Student: A small alanine in one of the target's loops sits in a cluster of binder side chains, so I'd like to start there. The target is a bacterial DNA-deoxyinosine glycosylase, and the binder is a 65-residue minibinder.

Target sequence: MERIACFDPVIGENSRVLILGTMPSVRSLQENFYYAHPGNAFWKILGEAYGCEVFTVEQKRAVILENGLALWDVMRSCERSGSLDSAIRNPIPNDFAALFERYPDIRRVLFNGAKAEECFLRLAGETLGGREAVRLPSTSPANTLPFEEKCRIWLDALQQRDFTAKYRAEEGS

Starting design: QSFEELYNWKKEGNAEGIAAFLREVQKNATQKQRDDFEDEFAQAGALSREEFVEFMREFQRRVNQ

Here is the predicted structure of the unmutated complex.
């Protein structure tokens, strides 16, 4: 049995949209960065959304931070065994109340997959406040939705970031 | 095609092989079963080869009930 800790968030003072998965995959832990499995569509989608190459960890961090995004996972830690029935034990969520207090400009949360949303709402849903929350199709290789469809849905969600702010700025001028 | 091949493709990062195989395995799965499987598959990398094959057999049984 091995205790698994999630990655530190990729987040900055300019972050407005938080993207959450459930917890790091084995491949991501081995490579020490988010969504590292070659079959995971996440970074390809981000490259399409922002017109950039996203190959190195530095490029990956940059595309997130420069575009007002943030990355984290719902689970802070869990225990993992080789047993089929107990692959994940004793989930402990991250402290989202502290995160949102420190980064109050985060007004949207995007869930990378249904389980991320389900876990967040069950374990930390009270912290959401008035923030918008959107479930997106998982970028996991196990999600077999065609890439073009997956990408279209993700791009729509990523590009919706300023709609409310635009209306507020117009009213407040 | 076999669950042992899927295990190898997962270890290798062969996205095309994984996607093609899983499309067939999941064709009769409910959306709930697919959603649950996404996270289970992500964590299945901790399993031995034999445990992974049994994990996949168990999923296949669930889908075919």
């Amino acid at each position: 049995m091995e205790r698994i800790a999630c990655f530190d968030p990729v987040i900055g003072e300019n972050s407005r949209v938080l993207i959450l998965g459930t917890m790091p995959s084995v491949r991501s832990l081995q490579e020490n960065f988010y969504y590292a499995h070659p079959g995971n569509a996440f970074w390809k989608i981000l490259g399409e959304a922002y017109g950039c190459e996203v190959f190195t960890v530095e490029q990956k961090r940059a595309v997130i931070l420069e575009n007002g995004l943030a990355l984290w996972d719902v689970m802070r830690s869990c225990e993992r065994s080789g047993s089929l029935d107990s692959a994940i034990r004793n989930p402990i969520p991250n402290d989202f109340a502290a995160l949102f207090e420190r980064y109050p400009d985060i007004r949207r949360v995007l869930f990378n997959g249904a389980k991320a949303e389900e876990c967040f709402l069950r374990l930390a849903g009270e912290t959401l406040g008035g923030r918008e929350a959107v479930r997106l199709p998982s970028t996991s290789p196990a999600n077999t939705l065609p890439f073009e469809e997956k990408c279209r849905i993700w791009l729509d969600a990523l590009q919706q970031r300023d709609f409310t702010a635009k209306y507020r700025a117009e009213e407040g001028s | 095609q076999s669950f042992e091949e899927l295990y190898n493709w997962k270890k290798e990062g062969n996205a095309e092989g994984i996607a093609a195989f899983l499309r067939e395995v999941q064709k009769n799965a409910t959306q709930k079963q697919r959603d649950d499987f996404e996270d289970e598959f992500a964590q299945a990398g901790a399993l031995s080869r034999e445990e992974f094959v049994e994990f996949m057999r168990e999923f296949q049984r669930r889908v075919n009930q």

Tutor: That alanine is the target's A142. The structures and outcomes we discuss are all computed predictions, with nothing measured. The binder's L22 on helix 2 and F37, E38 and F41 on helix 3 gather around A142. Helix 3 also reaches the target's K115 through D36, and its P24 and R80 through Q43. Each step swaps binder residues in the best design so far and is compared with it.

Student: What does the first step, Q26→K with K32→R, do?

Tutor: It is predicted to impair binding. The binder's Q26 hydrogen-bonds to the backbone of target A142, while K32 on helix 3 lies near the like-charged target K115. Arginine keeps that repulsion and lysine adds positive charge, but the variant has no reliable placement, so the cause is uncertain.

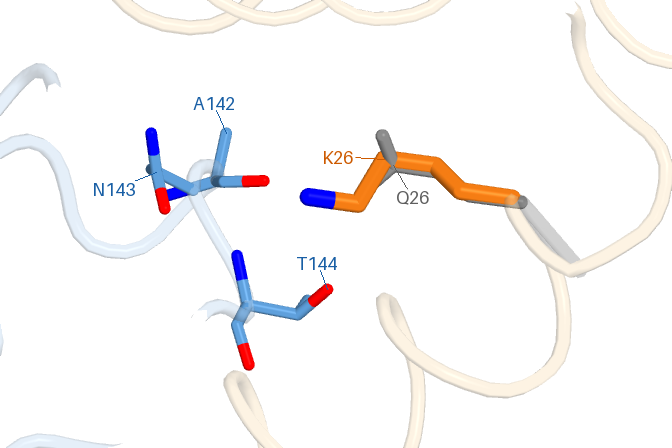
Q26→K laid onto the earlier pose near target A142, N143 and T144, with the old side chain gray, the new one orange and target residues blue. Each close-up shows one of several predicted models, with close polar atoms joined by dashes; a bond that most other predictions lack is treated as absent in the text.

Student: And E38→T?

Tutor: The predicted binding is essentially unchanged. Glutamate rests against target A142 and N143 and hydrogen-bonds to N143. The shorter threonine keeps only the A142 contact, which suggests that the hydrogen bond is dispensable. E38 stays.

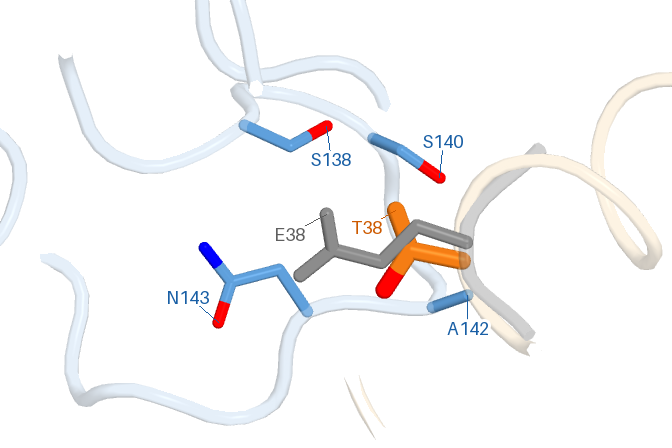
E38→T beside target S140, A142 and N143.

Student: What about L22→F with E38→H?

Tutor: That pair is computed to be unfavorable. Both original residues lie against target A142, and two rings might crowd that spot. With no dependable pose for the variant, I can't assign the loss to either.

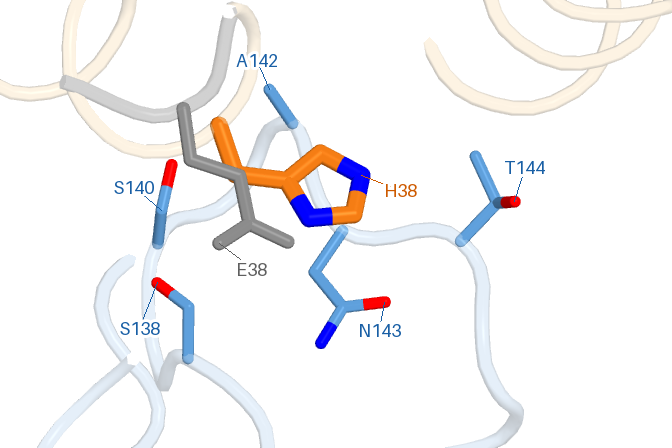
E38→H near target A142, N143 and T144.

Student: Next are D36→E and D39→T, on helix 3.

Tutor: They come out neutral in the prediction. D36's salt bridge and D39's packing with target K115 both fade to grazing contacts. Meanwhile, the binder's A42 gains a backbone hydrogen bond with target V26, and Q43 settles against target R80, perhaps compensating. Neither swap is kept.

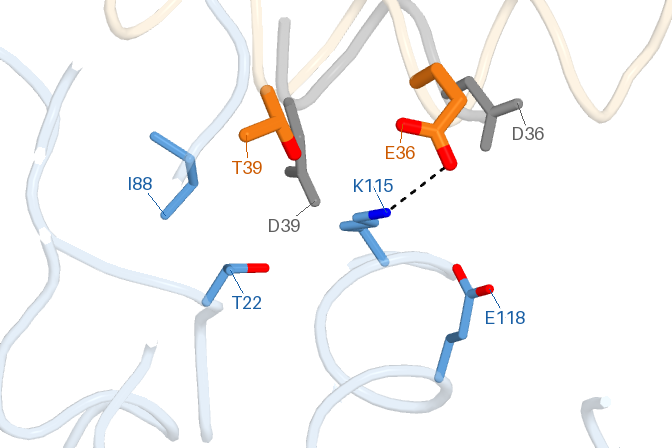
D36→E and D39→T near target T22, K115 and E118.

Student: How does G45→A fare?

Tutor: It brings a predicted loss. G45, late in helix 3, only brushes target V26. Alanine adds just a methyl group, yet the binder no longer has a clear position on the target. The contacts don't explain why.

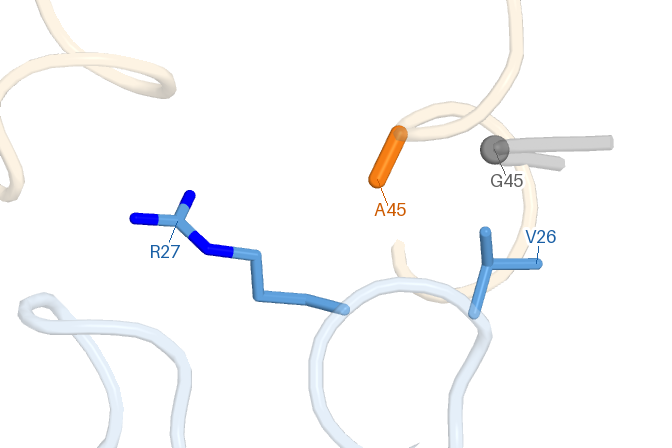
G45→A beside target V26 and R27.

Student: And G45→A together with D35→E?

Tutor: The predicted loss is large. The binder's D35 sits against target A114, and the longer glutamate may fit less well there. That is tentative, since the pose is unreliable and D35→E is never tested alone.

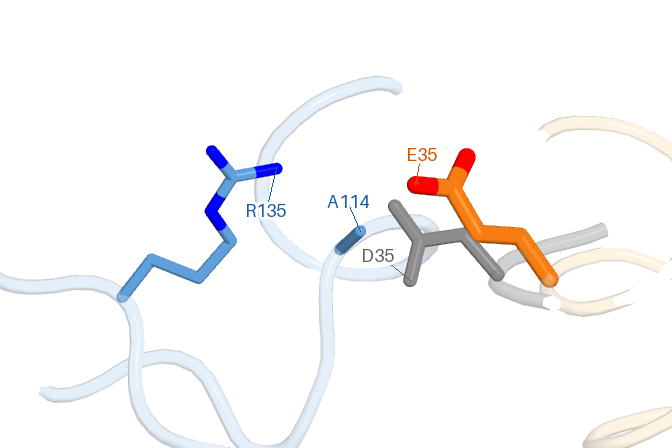
D35→E near target A114 and R135.

Student: What happens with D36→Q and Q43→N?

Tutor: They are predicted to impair binding severely. The first removes the charge behind the salt bridge to target K115. The second shortens a side chain that lies against target M23 and hydrogen-bonds to R80 and the P24 backbone. Either could matter, and no trustworthy pose emerges to show which.

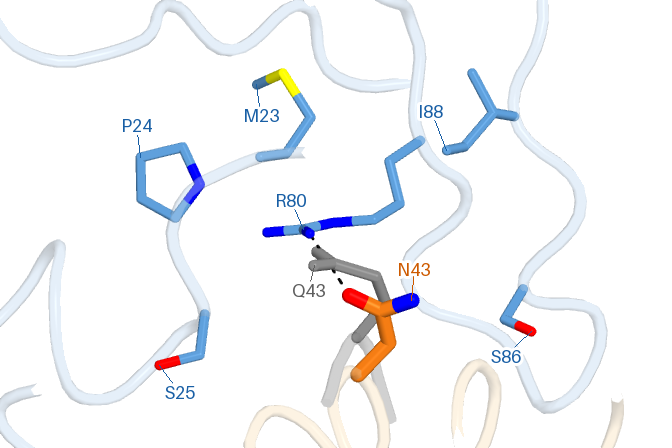
Q43→N among target M23, P24 and R80.

Student: Then comes E12→Q with G45→A.

Tutor: This step is computed to be unfavorable, again without a settled pose. E12, on helix 1, makes only glancing contact with target R27, and glutamine removes its charge. G45→A gives a similar loss alone, so we learn little about position 12.

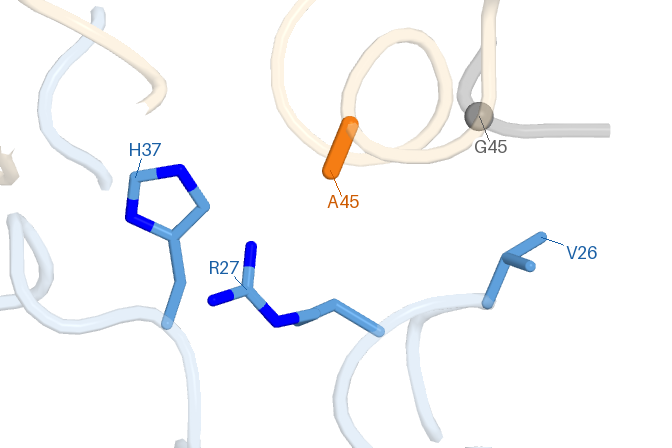
G45→A near target V26, R27 and H37.

Student: What about K10→Q with A46→G?

Tutor: Together they are predicted to improve binding, and both enter the best design so far. Position 10, on helix 1, keeps its backbone hydrogen bond to target H37. Position 46, on helix 3, gives up its contact with target R80 and just grazes V26. Shedding a positive charge near the target's R27 might help, as might the extra room, but the contacts show no clear cause.

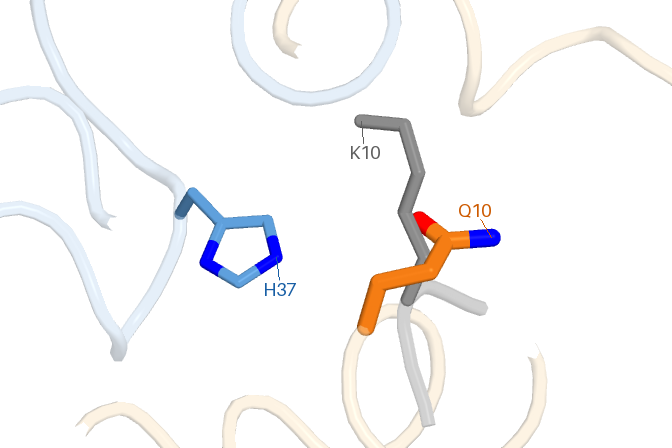
K10→Q beside target H37.

Student: Does L47→F change anything?

Tutor: Predicted binding holds level. This leucine, in the loop after helix 3, has no lasting contact with the target, and phenylalanine only skims target S83. The ring apparently finds little to bury itself against, and L47 remains.

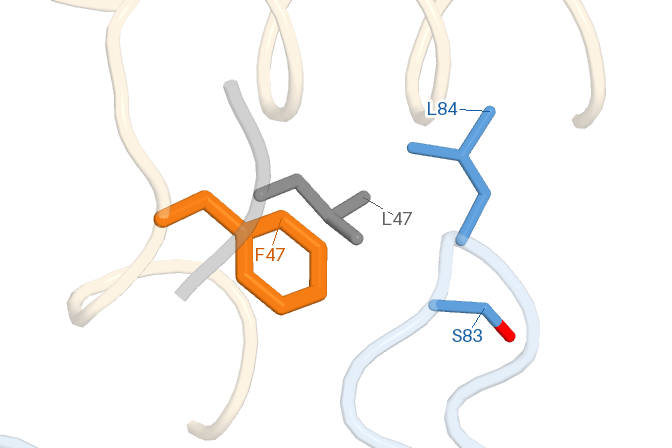
L47→F near target S83 and L84.

Student: And R23→I with E38→K?

Tutor: That is a predicted loss. R23, on helix 2, lies along target T144 and hydrogen-bonds to its backbone, while E38 holds target A142 and N143. Neither replacement keeps steady contact. The binder shifts, and its L22, D35 and D36 lose their contacts with target A142, A114 and K115, respectively. Isoleucine lacks a side-chain hydrogen-bond donor and lysine reverses a charge, so either could be responsible.

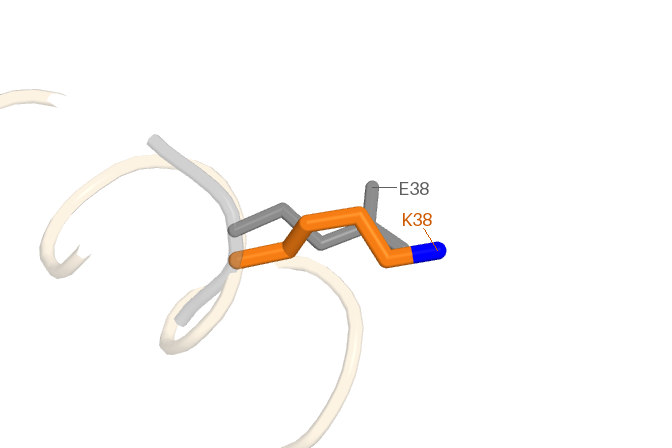
E38→K with the old binder laid onto the new pose, and no target residue close enough to be drawn.

Student: What does G45→D do?

Tutor: It gives a large predicted gain and joins the best design so far. Where glycine merely brushed target V26, aspartate forms a salt bridge with target R27. As this is a lone swap, the credit belongs to position 45. Alanine's loss there apparently doesn't mean the spot is too tight for a side chain: one that pairs with the arginine can be well worth adding.

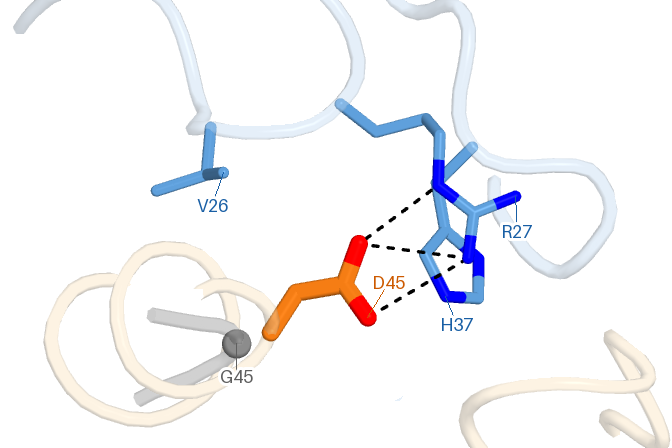
G45→D beside target V26, R27 and H37.

Student: Next, W9→Y and A42→D?

Tutor: The step is computed to be favorable, so both carry forward. Position 9, on helix 1, has no consistent target contact with either ring. On helix 3, A42 only grazed target S25 and V26, whereas D42 sits against S25 and hydrogen-bonds to target S140. A carboxylate suits a serine hydroxyl, making D42 the likelier contributor, though the swaps aren't tested separately.

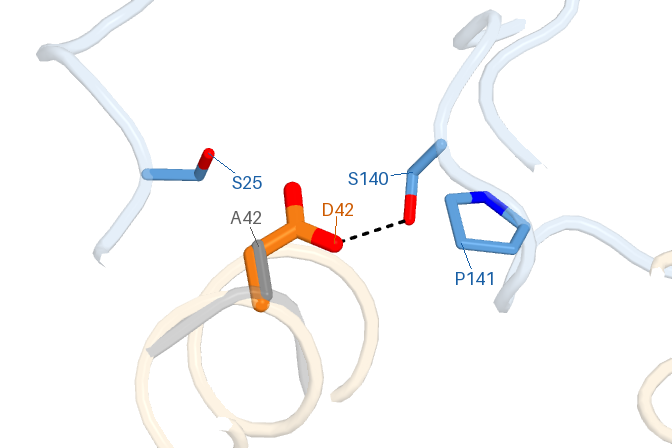
A42→D among target S25, S140 and P141.

Student: How about Q26→G with E38→M?

Tutor: There is no appreciable predicted change, and neither is adopted. By now the binder's Q26 only skims target A142 and T144, and glycine loses even that. Methionine covers target A142 and N143 without the hydrogen bond, while binder E40 loses its packing on target S86. As with threonine, position 38 seems able to do without a charge.

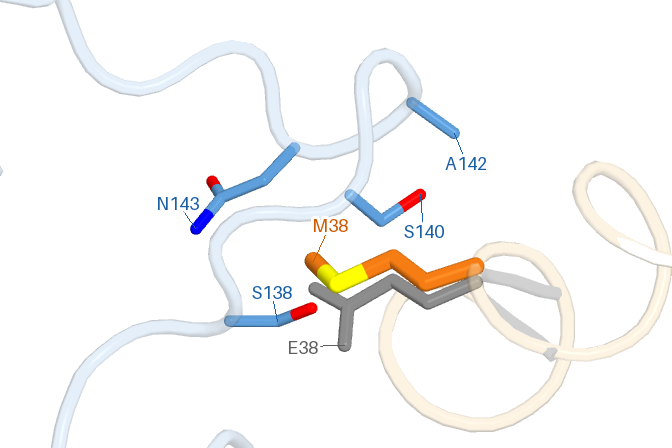
E38→M beside target S140, A142 and N143.

Student: And K32→L with E38→Q?

Tutor: These swaps are predicted to impair binding. Leucine loses K32's faint contact with target E118. Glutamine still lies against target A142 and N143 but drops the hydrogen bond. Elsewhere, binder D39 loses a hydrogen bond to target T22, and D42 its packing on target S25. Since threonine and methionine also lack the N143 bond, its absence alone is an unlikely explanation.

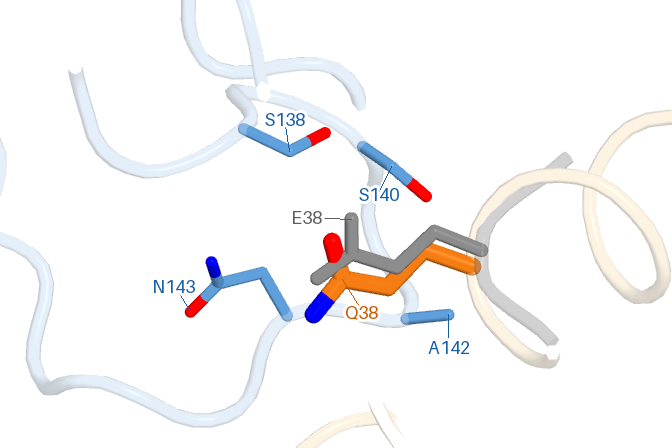
E38→Q near target S138, A142 and N143.

Student: What follows from F37→L and D45→A?

Tutor: A large predicted loss. Leucine still meets target A142, as F37 did, but A45 rests on target H37 and the R27 salt bridge is gone. Binder E38 moves from target A142 toward S138 and S140, and Q10 changes how it bonds to H37. Given the earlier results at position 45, the missing salt bridge is the main suspect, although the smaller leucine may contribute.

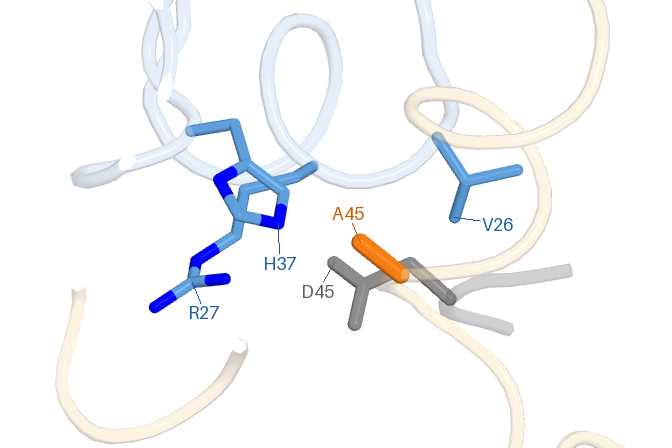
D45→A near target V26, R27 and H37.

Student: What about R23→N with R62→V?

Tutor: Their computed effect is neutral, and the arginines stay. Asparagine still lies against target T144 and hydrogen-bonds to it, so a shorter polar residue seems adequate. On helix 4, valine gives up R62's hydrogen bond to the backbone of target L84 and only just reaches that residue, with no evident net cost.

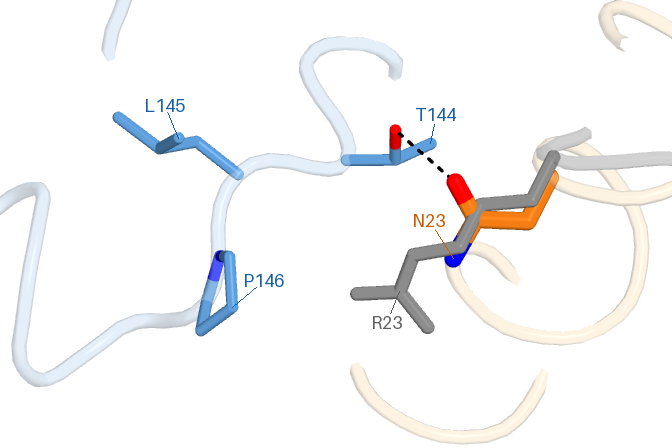
R23→N beside target T144, L145 and P146.

Student: And D42→E with D45→E, which keep both charges?

Tutor: The pair is computed to be unfavorable. E45 retains the salt bridge to target R27 and also meets H37. E42 spreads across target S25, H37, S140 and P141, but hydrogen-bonds to target N40 instead of S140. Binder Q26 and E38 gain contacts, while Q10 loses its backbone bond to target H37 and D39 its packing on target K115. I infer that the extra length disturbs the fit at one or both positions, despite the added contacts.

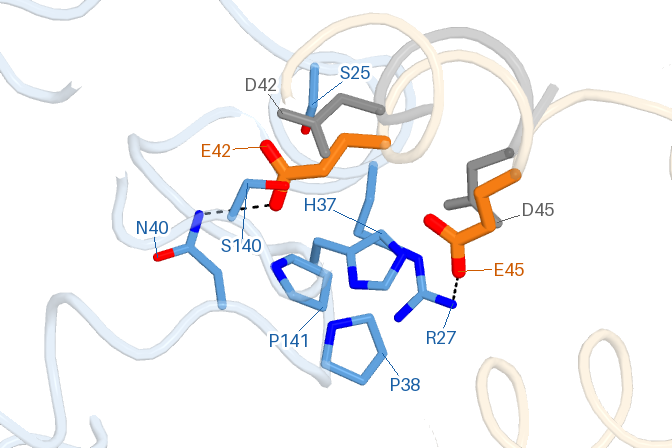
D42→E and D45→E among target S25, R27, H37, N40 and S140.

Student: What does E58→G do?

Tutor: It leaves predicted binding about where it was. E58, on helix 4, rests against target L84, and glycine loses that contact. It appears to contribute little, and the swap isn't kept.

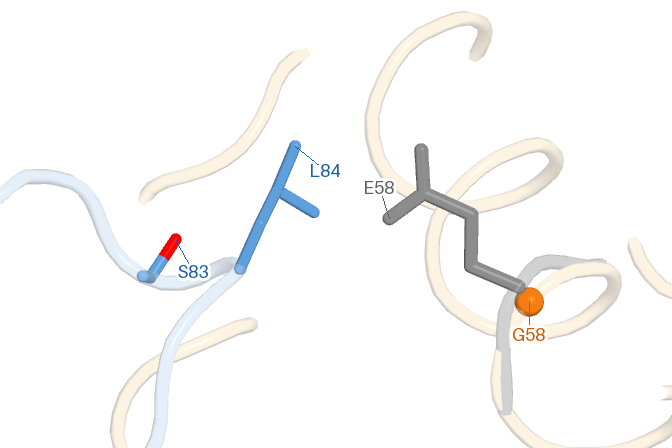
E58→G near target S83 and L84.

Student: Which design is best overall?

Tutor: The one carrying W9→Y, K10→Q, A42→D, G45→D and A46→G. It shows a large predicted gain over the start, and its interface is modelled with confidence.

Final design: QSFEELYNYQKEGNAEGIAAFLREVQKNATQKQRDDFEDEFDQADGLSREEFVEFMREFQRRVNQ

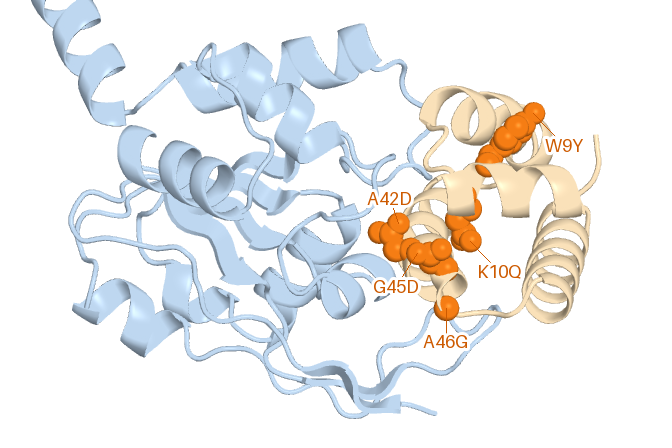
The whole final complex, with the target pale blue, the binder pale orange and side chains that differ from the start as orange spheres.

Student: So what does this target want from a binder?

Tutor: The predictions favor a helix 3 that offers short acidic side chains to the target's polar and basic residues. The clearest case is D45 against target R27, followed by D42 at target S25 and S140. Binder D36 pairs with target K115 and Q43 with the P24 backbone, though the evidence for each comes only from paired swaps.

The favored design also keeps hydrophobic L22, F37 and F41 around target A142, and F55 against target L84, although their separate contributions are untested. Position 38 tolerates glutamate, threonine or methionine, and position 23 accepts arginine or asparagine for bonding to target T144. Positions 47, 58 and 62 look forgiving.

The predictions argue against alanine at 45 and against lengthening both aspartates at 42 and 45. With less certainty, they also discourage changing D36 and Q43 together, placing rings at both 22 and 38, and combining lysine at 38 with isoleucine at 23.